Design review of a nanobody against an Asgard Roadblock/LAMTOR2 domain protein

The starting design was a nanobody set against the strands and neighboring loops of a Roadblock/LAMTOR2 domain-containing protein from the Asgard group. All structures and binding changes described here were computed, not measured.

Target sequence: MVNTIKRTIRIIQSNYPSIRGACVFTSEGRIAFQTENMQLGSDASRLLQVWQQNQKEFTIKHLNFVTALRDKNSFVGINPSGATSIICGTGRGTWYVAVFVPMDVDKTSILKECQRAAKSIESTTSIFSI

Starting nanobody: EVQLVESGGGLVQAGGSLRLFCAASGFTRKSDVMAWLRQAPGKRREWVALIFSDGSTTYADSVKDRFTISRDNAKNTVSLQMNSLKPEDTAIYFCARVTQGLRFLWGQGTQVTVSS

This is the structural model for those sequences.
């Protein structure tokens, strides 16, 4: 499981070199994988709370963000003062893939890749859980 | 290409009011977010007010109840009504938007100076 997740994230980072870090976590906020430069820790749970509560501004890793996009499967926060963004995607809401990217980068393709990766992890986990 | 042009800045005495305007080209998307940010001398840029395409708004605590963001989607404009201005509000004010690619872009800014 962890080796499959790590490979998936390495592929995404290879295809999108603007990605500054990645974190994969469950709906309970348990981190399965994180890169050195995106060690969310308890902030994974905070991000889920921000998402669920529809907060318009929030803090992750001591950086201030405003919510730029929020729907069922997609979340994007931007930090105008720090020139970074956080992108998080999910499939069914059981697994989440989050990345940091520069604010001036096109985020649509990266968000879709985060969602695809989460869907893949969710499908693999469901098979092994039965 | 997206362009943002701010106007309405100037010198005002404390307790006064100003209205900032921003003309934005090409935005008509439902998910577009527009914002006002400011940068005081020697400080990081901070957001001031944000307006979503559905008209919902949020404000920084430092400006709550004094500033009002509004948008006119027909004219592609956003404005910031600033009341009860304080010297601490002195800054370059930037209009910003989230573009089609979820990029956060801002204009050149307009100077607001609040004297004692």
């Amino acid at each position: 499981m962890v080796n499959t997740i790590k490979r998936t994230i390495r592929i995404i980072q290879s295809n999108y070199p603007s990605i500054r870090g990645a974190c994969v976590f469950t709906s309970e906020g348990r981190i399965a994988f994180q890169t050195e430069n995106m060690q969310l820790g308890s902030d994974a749970s905070r991000l889920l709370q921000v998402w669920q509560q529809n907060q318009k501004e929030f803090t992750i890793k001591h950086l201030n963000f405003v919510t730029a996009l929020r729907d069922k499967n997609s979340f994007v926060g931007i930090n105008p003062s720090g020139a970074t963004s956080i992108i998080c995607g999910t499939g069914r809401g059981t697994w989440y893939v989050a990345v940091f990217v520069p604010m001036d980068v096109d985020k649509t393709s990266i968000l879709k890749e985060c969602q695809r990766a989460a869907k893949s992890i969710e499908s693999t986990t469901s098979i092994f859980s039965i | 290409e997206v362009q943002l042009v701010e106007s309405g800045g100037g010198l005002v005495q404390a307790g006064g009011s100003l209205r900032l305007f921003c003309a934005a080209s090409g935005f008509t998307r439902k998910s577009d977010v527009m914002a006002w940010l400011r940068q005081a001398p020697g400080k990081r840029r901070e957001w001031v007010a944000l307006i979503f395409s559905d008209g919902s708004t949020t404000y920084a605590d430092s400006v709550k109840d004094r500033f009002t963001i509004s948008r006119d989607n027909a004219k592609n404009t956003v404005s910031l009504q600033m009341n009860s201005l304080k010297p601490e509000d002195t800054a370059i004010y930037f209009c910003a938007r989230v573009t089609q690619g979820l990029r956060f872009l801002w204009g050149q800014g307009t100077q607001v100076t609040v004297s004692s």

Numbering is sequential along each chain and follows no antibody scheme. In CDR3, Gly101 through Phe104 ran alongside the target's Met103 to Lys107, held by hydrogen bonds. Leu102 rested against target Leu69, Val76 and Lys107, and Phe104 against target Ile78, Pro80 and Met103. In CDR2, Leu50 met target Val66 and Phe52 met target Lys56, while the framework leaned on the target's Pro80 and Ser81. Each variant was made from the best design so far, called the template, and all substitutions were in the nanobody.

1. Leu102Ala, in CDR3, was classified as reducing predicted affinity. Leucine had covered target Leu69, Val76 and Lys107, whereas the alanine variant could not be placed with confidence. A methyl group was probably too small for this largely nonpolar patch. The template stayed.

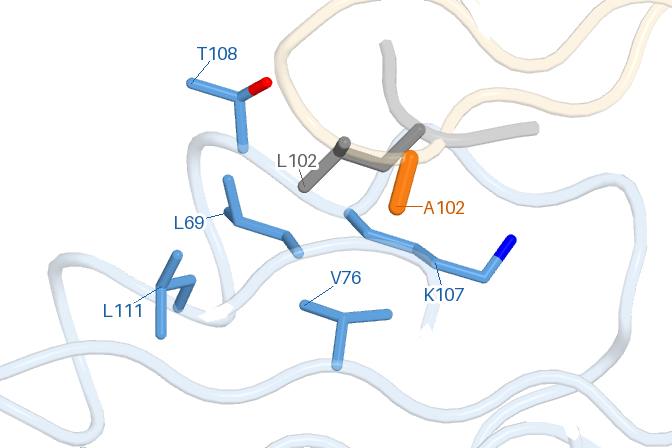
Leu102Ala near target Leu69, Val76 and Lys107, with the old side chain gray, the new one orange and target residues blue. Here and below, any dashes link polar atoms that lie close in one sampled model; the text counts only contacts that most of the models share.

2. The Ser56Asp variant, in CDR2, was expected to bind more avidly than the template. Serine had only grazed the target's Lys56, but aspartate lay against it and formed a salt bridge. Charge pairing plausibly explained the gain, and this became the template.

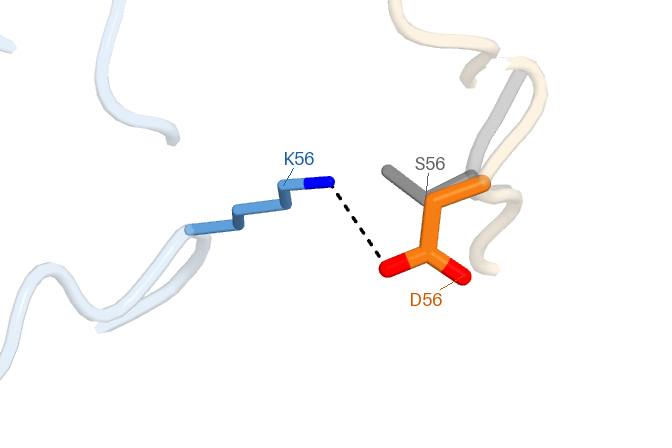
Ser56Asp beside target Lys56, with the old binder laid onto the new pose.

3. For Lys30Ser and Val33Ile in CDR1, with Phe52Tyr and Thr58Leu in CDR2, the call was that predicted binding went up. Tyr52 gave up contact with target Val66, but its hydroxyl allowed hydrogen bonds to the backbone of target Lys56 and Thr67. Leu58 traded a hydrogen bond to target Glu57 for packing against target Lys56 and Val66, and Ile33 reached target Ala68 more fully. Position 30 stayed off the interface, and framework Leu37 left target Pro80. The credit could not be divided, and all four were carried forward.

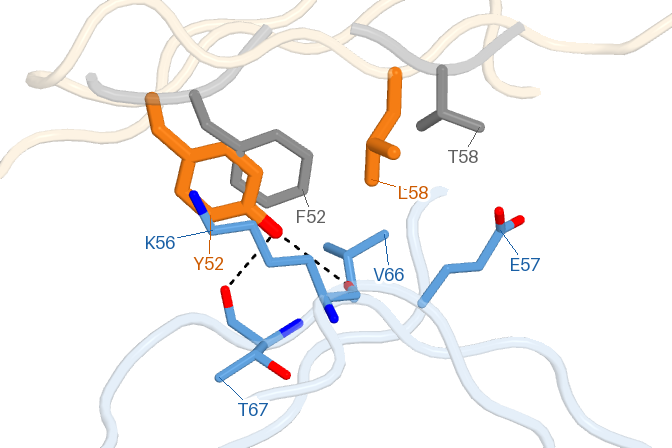
Phe52Tyr and Thr58Leu among target Lys56, Glu57, Val66 and Thr67.

4. Asp56Ser in CDR2 with Gly101Lys in CDR3 was computed to be favorable. Restoring serine removed the salt bridge to target Lys56. Lys101, however, made one with target Asp106 and kept glycine's backbone bond to target Lys107, while Phe104 regained contact with target Pro80. Since aspartate had earlier beaten serine, lysine was the likelier source of the gain, though it was never tested alone. Both entered the template.

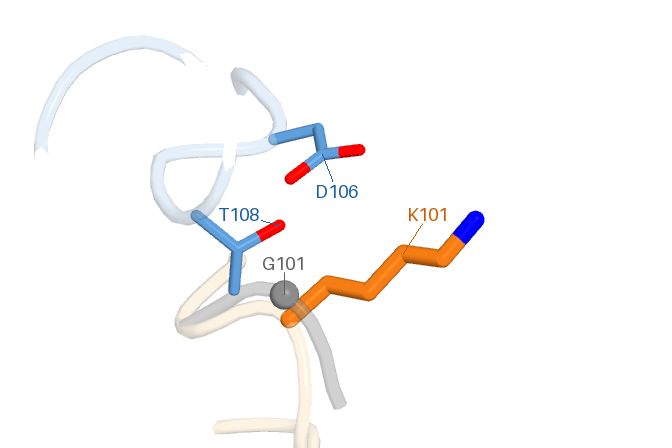
Gly101Lys beside target Asp106 and Thr108.

5. Val98Leu, in CDR3, was classed as lowering predicted affinity and was set aside. Valine had brushed target Ile78, and leucine met target Ala68 instead. Leu102 gained target Thr108, but Phe104 lost target Pro80, suggesting that the larger side chain shifted the loop in this template.

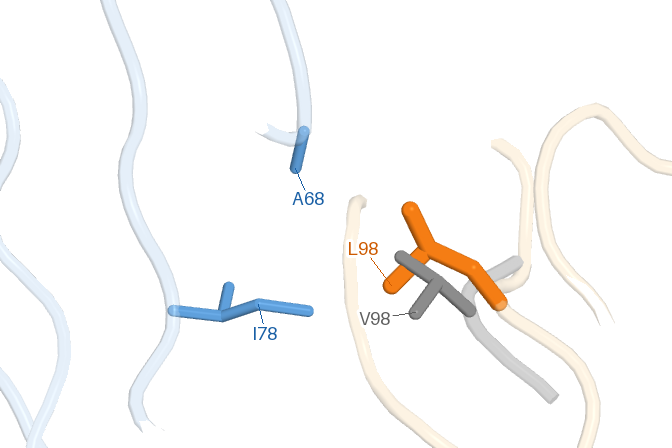
Val98Leu near target Ala68 and Ile78.

6. The Ser53Pro variant, in CDR2, was expected to bind about as well as the template. Neither residue held a lasting contact with the target, and the loop apparently tolerated proline's rigidity. Serine was kept.

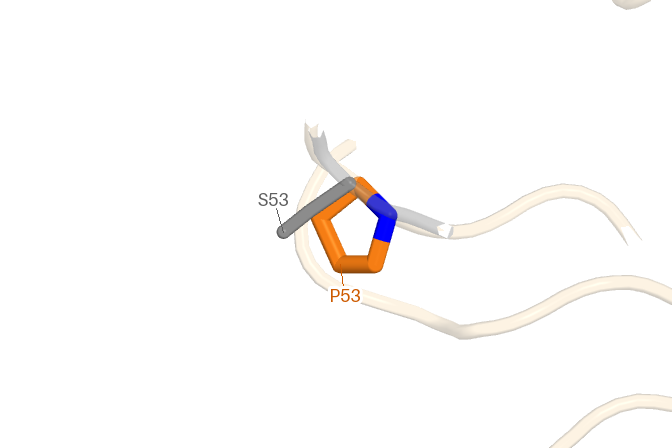
Ser53Pro, with no target residue close enough to be drawn.

7. The call for Tyr52Asn, in CDR2, was a steep drop in predicted binding. Tyrosine had lain against target Lys56 and bonded to the backbone of target Thr67, whereas asparagine only skimmed target Val66 and Thr67. A short polar group seemed to supply neither the ring's surface nor its reach, so tyrosine stayed.

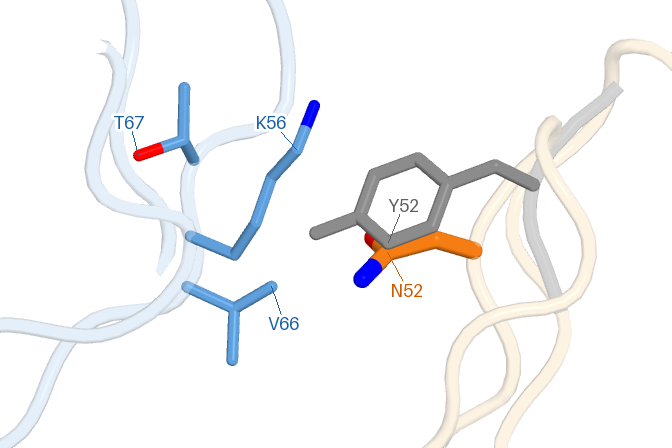
Tyr52Asn near target Lys56, Val66 and Thr67.

8. Leu50Glu and Tyr52Met in CDR2, with Lys101Tyr in CDR3, were computed to be strongly unfavorable and were dropped. No reliable placement emerged. The substitutions put a charge where leucine had met target Val66, removed the hydroxyl serving target Thr67, and took away the partner of target Asp106. Any of these could have contributed.

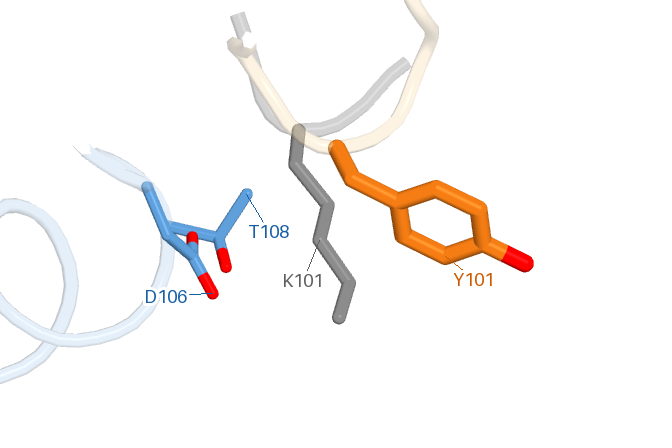
Lys101Tyr near target Asp106 and Thr108, with the variant laid onto the earlier design's pose.

9. Ile33Thr in CDR1, Leu50His in CDR2, and Val98Ile and Phe104Leu in CDR3 were together classified as greatly reducing predicted affinity. Thr33 let go of target Ala68, while His50 still met target Val66. Leu104 kept target Ile78 and Met103 but lost target Pro80 and the backbone bond to Met103. Ile98 gained packing against target Ala68 and Ile78, which apparently did not compensate. No single cause was isolated, and the template stood.

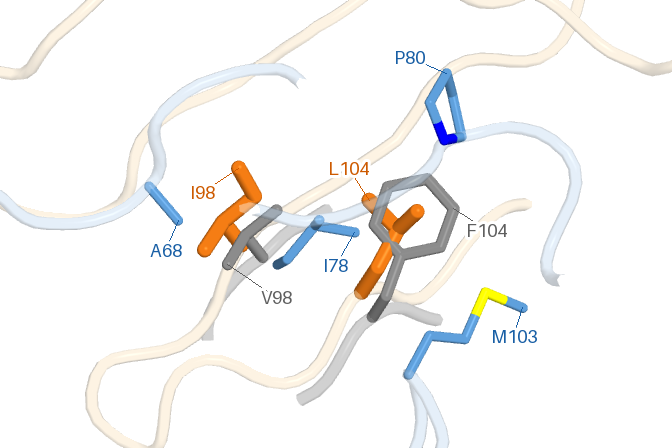
Phe104Leu and Val98Ile among target Ala68, Ile78, Pro80 and Met103.

10. The Leu58Tyr variant, in CDR2, was expected to bind less avidly than the template. Leucine had touched both Lys56 and Val66 of the target, but tyrosine kept only Lys56. The flat ring probably fitted between them less well, and leucine was retained.

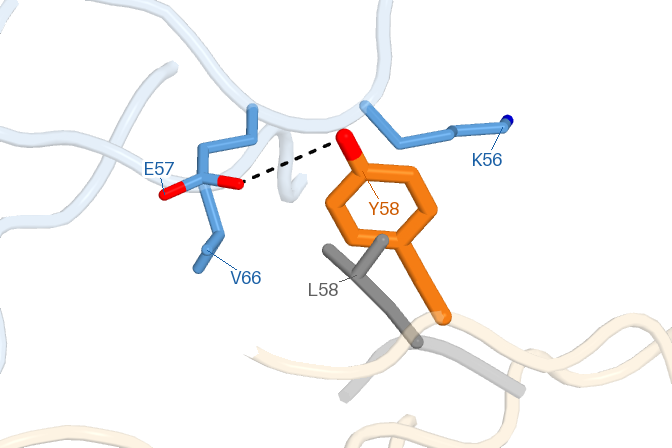
Leu58Tyr near target Lys56, Glu57 and Val66.

11. For Tyr52Glu, in CDR2, predicted binding fell sharply. Glutamate formed a salt bridge with target Lys56, but lost the ring's packing there and the bond to the backbone of target Thr67. An exposed charge pair seemed a poor exchange for those contacts, and the template was unchanged.

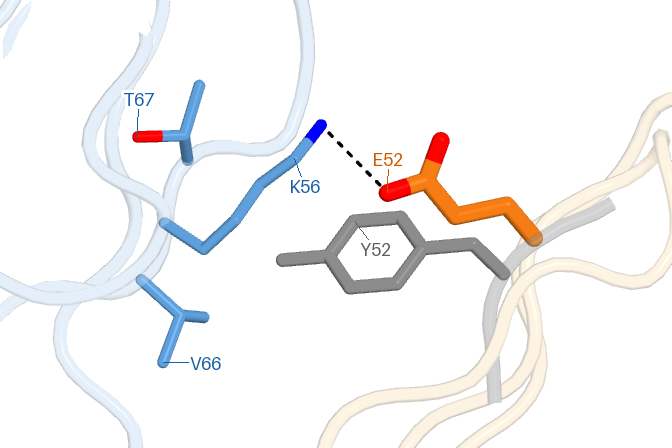
Tyr52Glu near target Lys56, Val66 and Thr67.

12. Tyr52His in CDR2 with Arg103Phe in CDR3 was modelled as strongly unfavorable and was discarded. Histidine stayed against target Lys56 without bonding to target Thr67. Phe103 still met target Asp104 and Val105, but lost target Asp106 and the hydrogen bond to Asp104's backbone. The nanobody's Lys101 salt bridge, Phe104 backbone bond and Leu58 contact with target Lys56 also went, although its Asp54 paired with that lysine. Arginine may have suited the acidic loop better, but its part was not isolated.

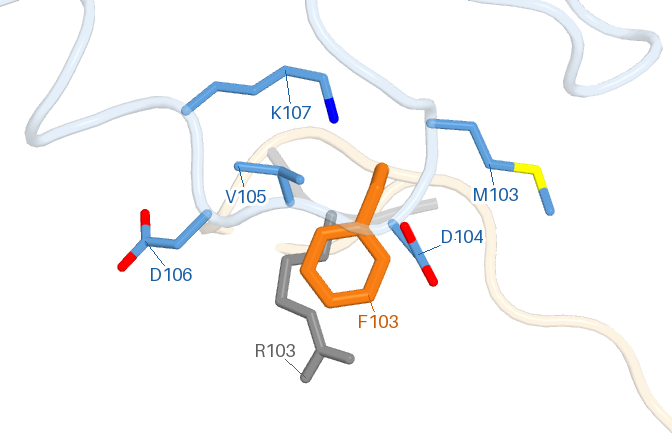
Arg103Phe along the target stretch from Met103 to Lys107.

13. Leu102Arg, in CDR3, was classed as severely reducing predicted affinity. Arginine kept target Leu69 and Lys107 and added a hydrogen bond to the backbone of target Ala68, but lost target Val76. Placing a charge on a greasy patch beside a lysine probably cost more than that bond returned. Leucine stayed.

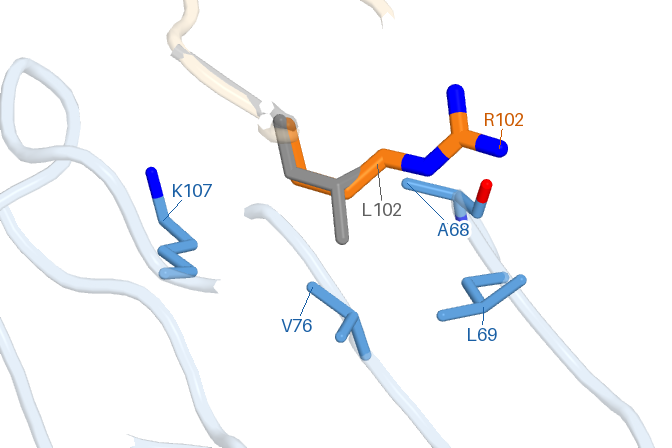
Leu102Arg among target Ala68, Leu69, Val76 and Lys107.

14. The variant combining Tyr52Phe and Leu58Phe, both in CDR2, was expected to bind far less avidly than the template. Phe52 met target Lys56 and Val66 but had no hydroxyl for target Thr67. Phe58 moved off target Lys56 toward Glu57 and Pro80, keeping Val66. Nanobody Trp47 and Asp54 gained contacts, yet Phe104 lost target Pro80 and its backbone bond to target Met103, hinting at a wider shift. Neither substitution was kept.

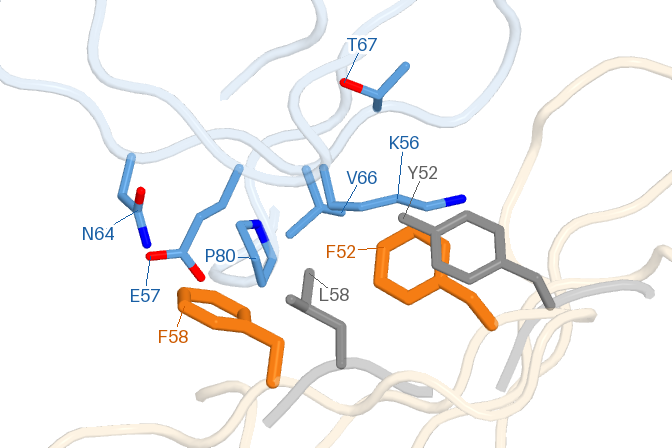
Leu58Phe and Tyr52Phe near target Lys56, Glu57, Val66, Thr67 and Pro80.

15. The call for Lys101Leu with Leu102Glu, both in CDR3, was a large fall in predicted binding. Leu101 abandoned target Asp106 for Leu69, Lys107 and Leu111, while Glu102 made only glancing contact with target Val105 and Lys107. Arg103 lost its hydrogen bond, and Phe104 left target Ile78 and Pro80, despite new contacts from nanobody Asp54, Ser56 and Gln100. The loop appeared to have rearranged to keep glutamate off the nonpolar patch. The template stood.

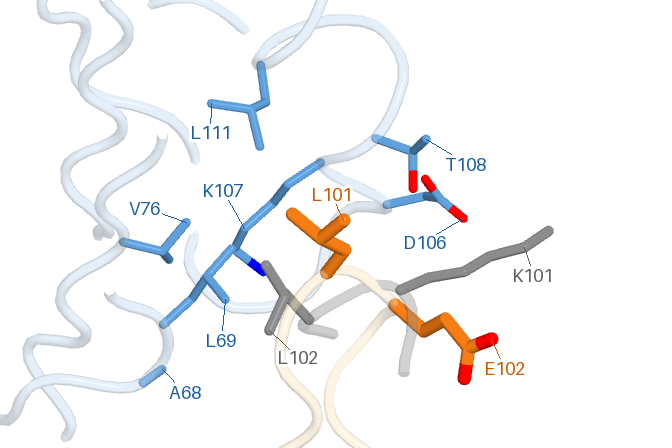
Lys101Leu and Leu102Glu near target Leu69, Val76, Asp106, Lys107 and Leu111.

16. Asp32Asn in CDR1, Thr57Lys in CDR2 and Val98Leu in CDR3 were together computed to be favorable and became the template. Asn32 bonded to the backbone of target Ala68, where aspartate had made no steady contact, and Leu98 met the same residue. Lys57 stayed clear of the target, but nanobody Asp54 formed a salt bridge with target Lys56 and Ser56 settled against it. Phe104 lost its backbone bond. Since Val98Leu alone had lowered predicted binding, the gain probably depended on one or both of its companions.

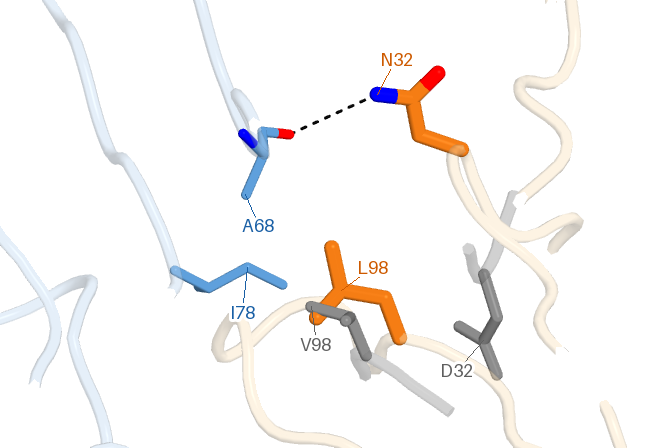
Val98Leu and Asp32Asn near target Ala68 and Ile78.

17. Arg29Val, in CDR1, was classified as about neutral for predicted affinity and was not adopted. Neither residue engaged the target steadily. The Asn32 hydrogen bond and the nanobody's Ser56 contact disappeared, which cast some doubt on their importance.

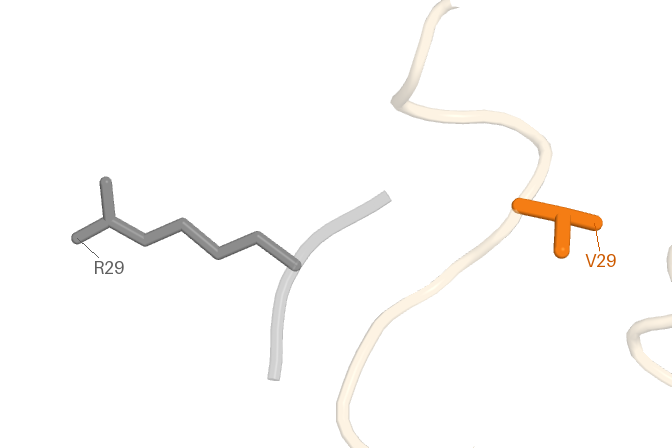
Arg29Val, with the old binder laid onto the new pose and no target residue close enough to be drawn.

Variant 16 was the best design overall. It was predicted to bind far better than the start, with moderate confidence in the modelled interface. It carried Lys30Ser, Asp32Asn, Val33Ile, Phe52Tyr, Thr57Lys, Thr58Leu, Val98Leu and Gly101Lys.

Final nanobody: EVQLVESGGGLVQAGGSLRLFCAASGFTRSSNIMAWLRQAPGKRREWVALIYSDGSKLYADSVKDRFTISRDNAKNTVSLQMNSLKPEDTAIYFCARLTQKLRFLWGQGTQVTVSS

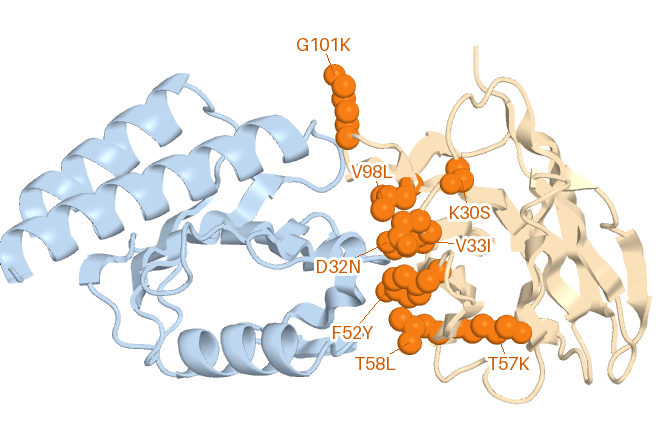
The whole final complex, with the target pale blue, the binder pale orange and side chains that differ from the start as orange spheres.

The predictions favored two anchors most clearly: nanobody Leu102, a sizeable nonpolar side chain over target Leu69 and Val76, and Tyr52, with its ring against target Lys56 and its hydroxyl within reach of the Thr67 backbone. Around them, they favored leucine at nanobody position 58, spanning target Lys56 and Val66, and an acidic CDR2 neighbor for that lysine. Evidence from combined substitutions supported Lys101 opposite target Asp106, and keeping Ile33, Leu50, Arg103 and Phe104. Nanobody positions 29 and 53 tolerated the changes tried, and Leu98 depended on context. The predictions argued against shrinking or charging position 102, replacing Tyr52, or placing an aromatic ring at position 58, even when the change brought a new salt bridge or hydrogen bond.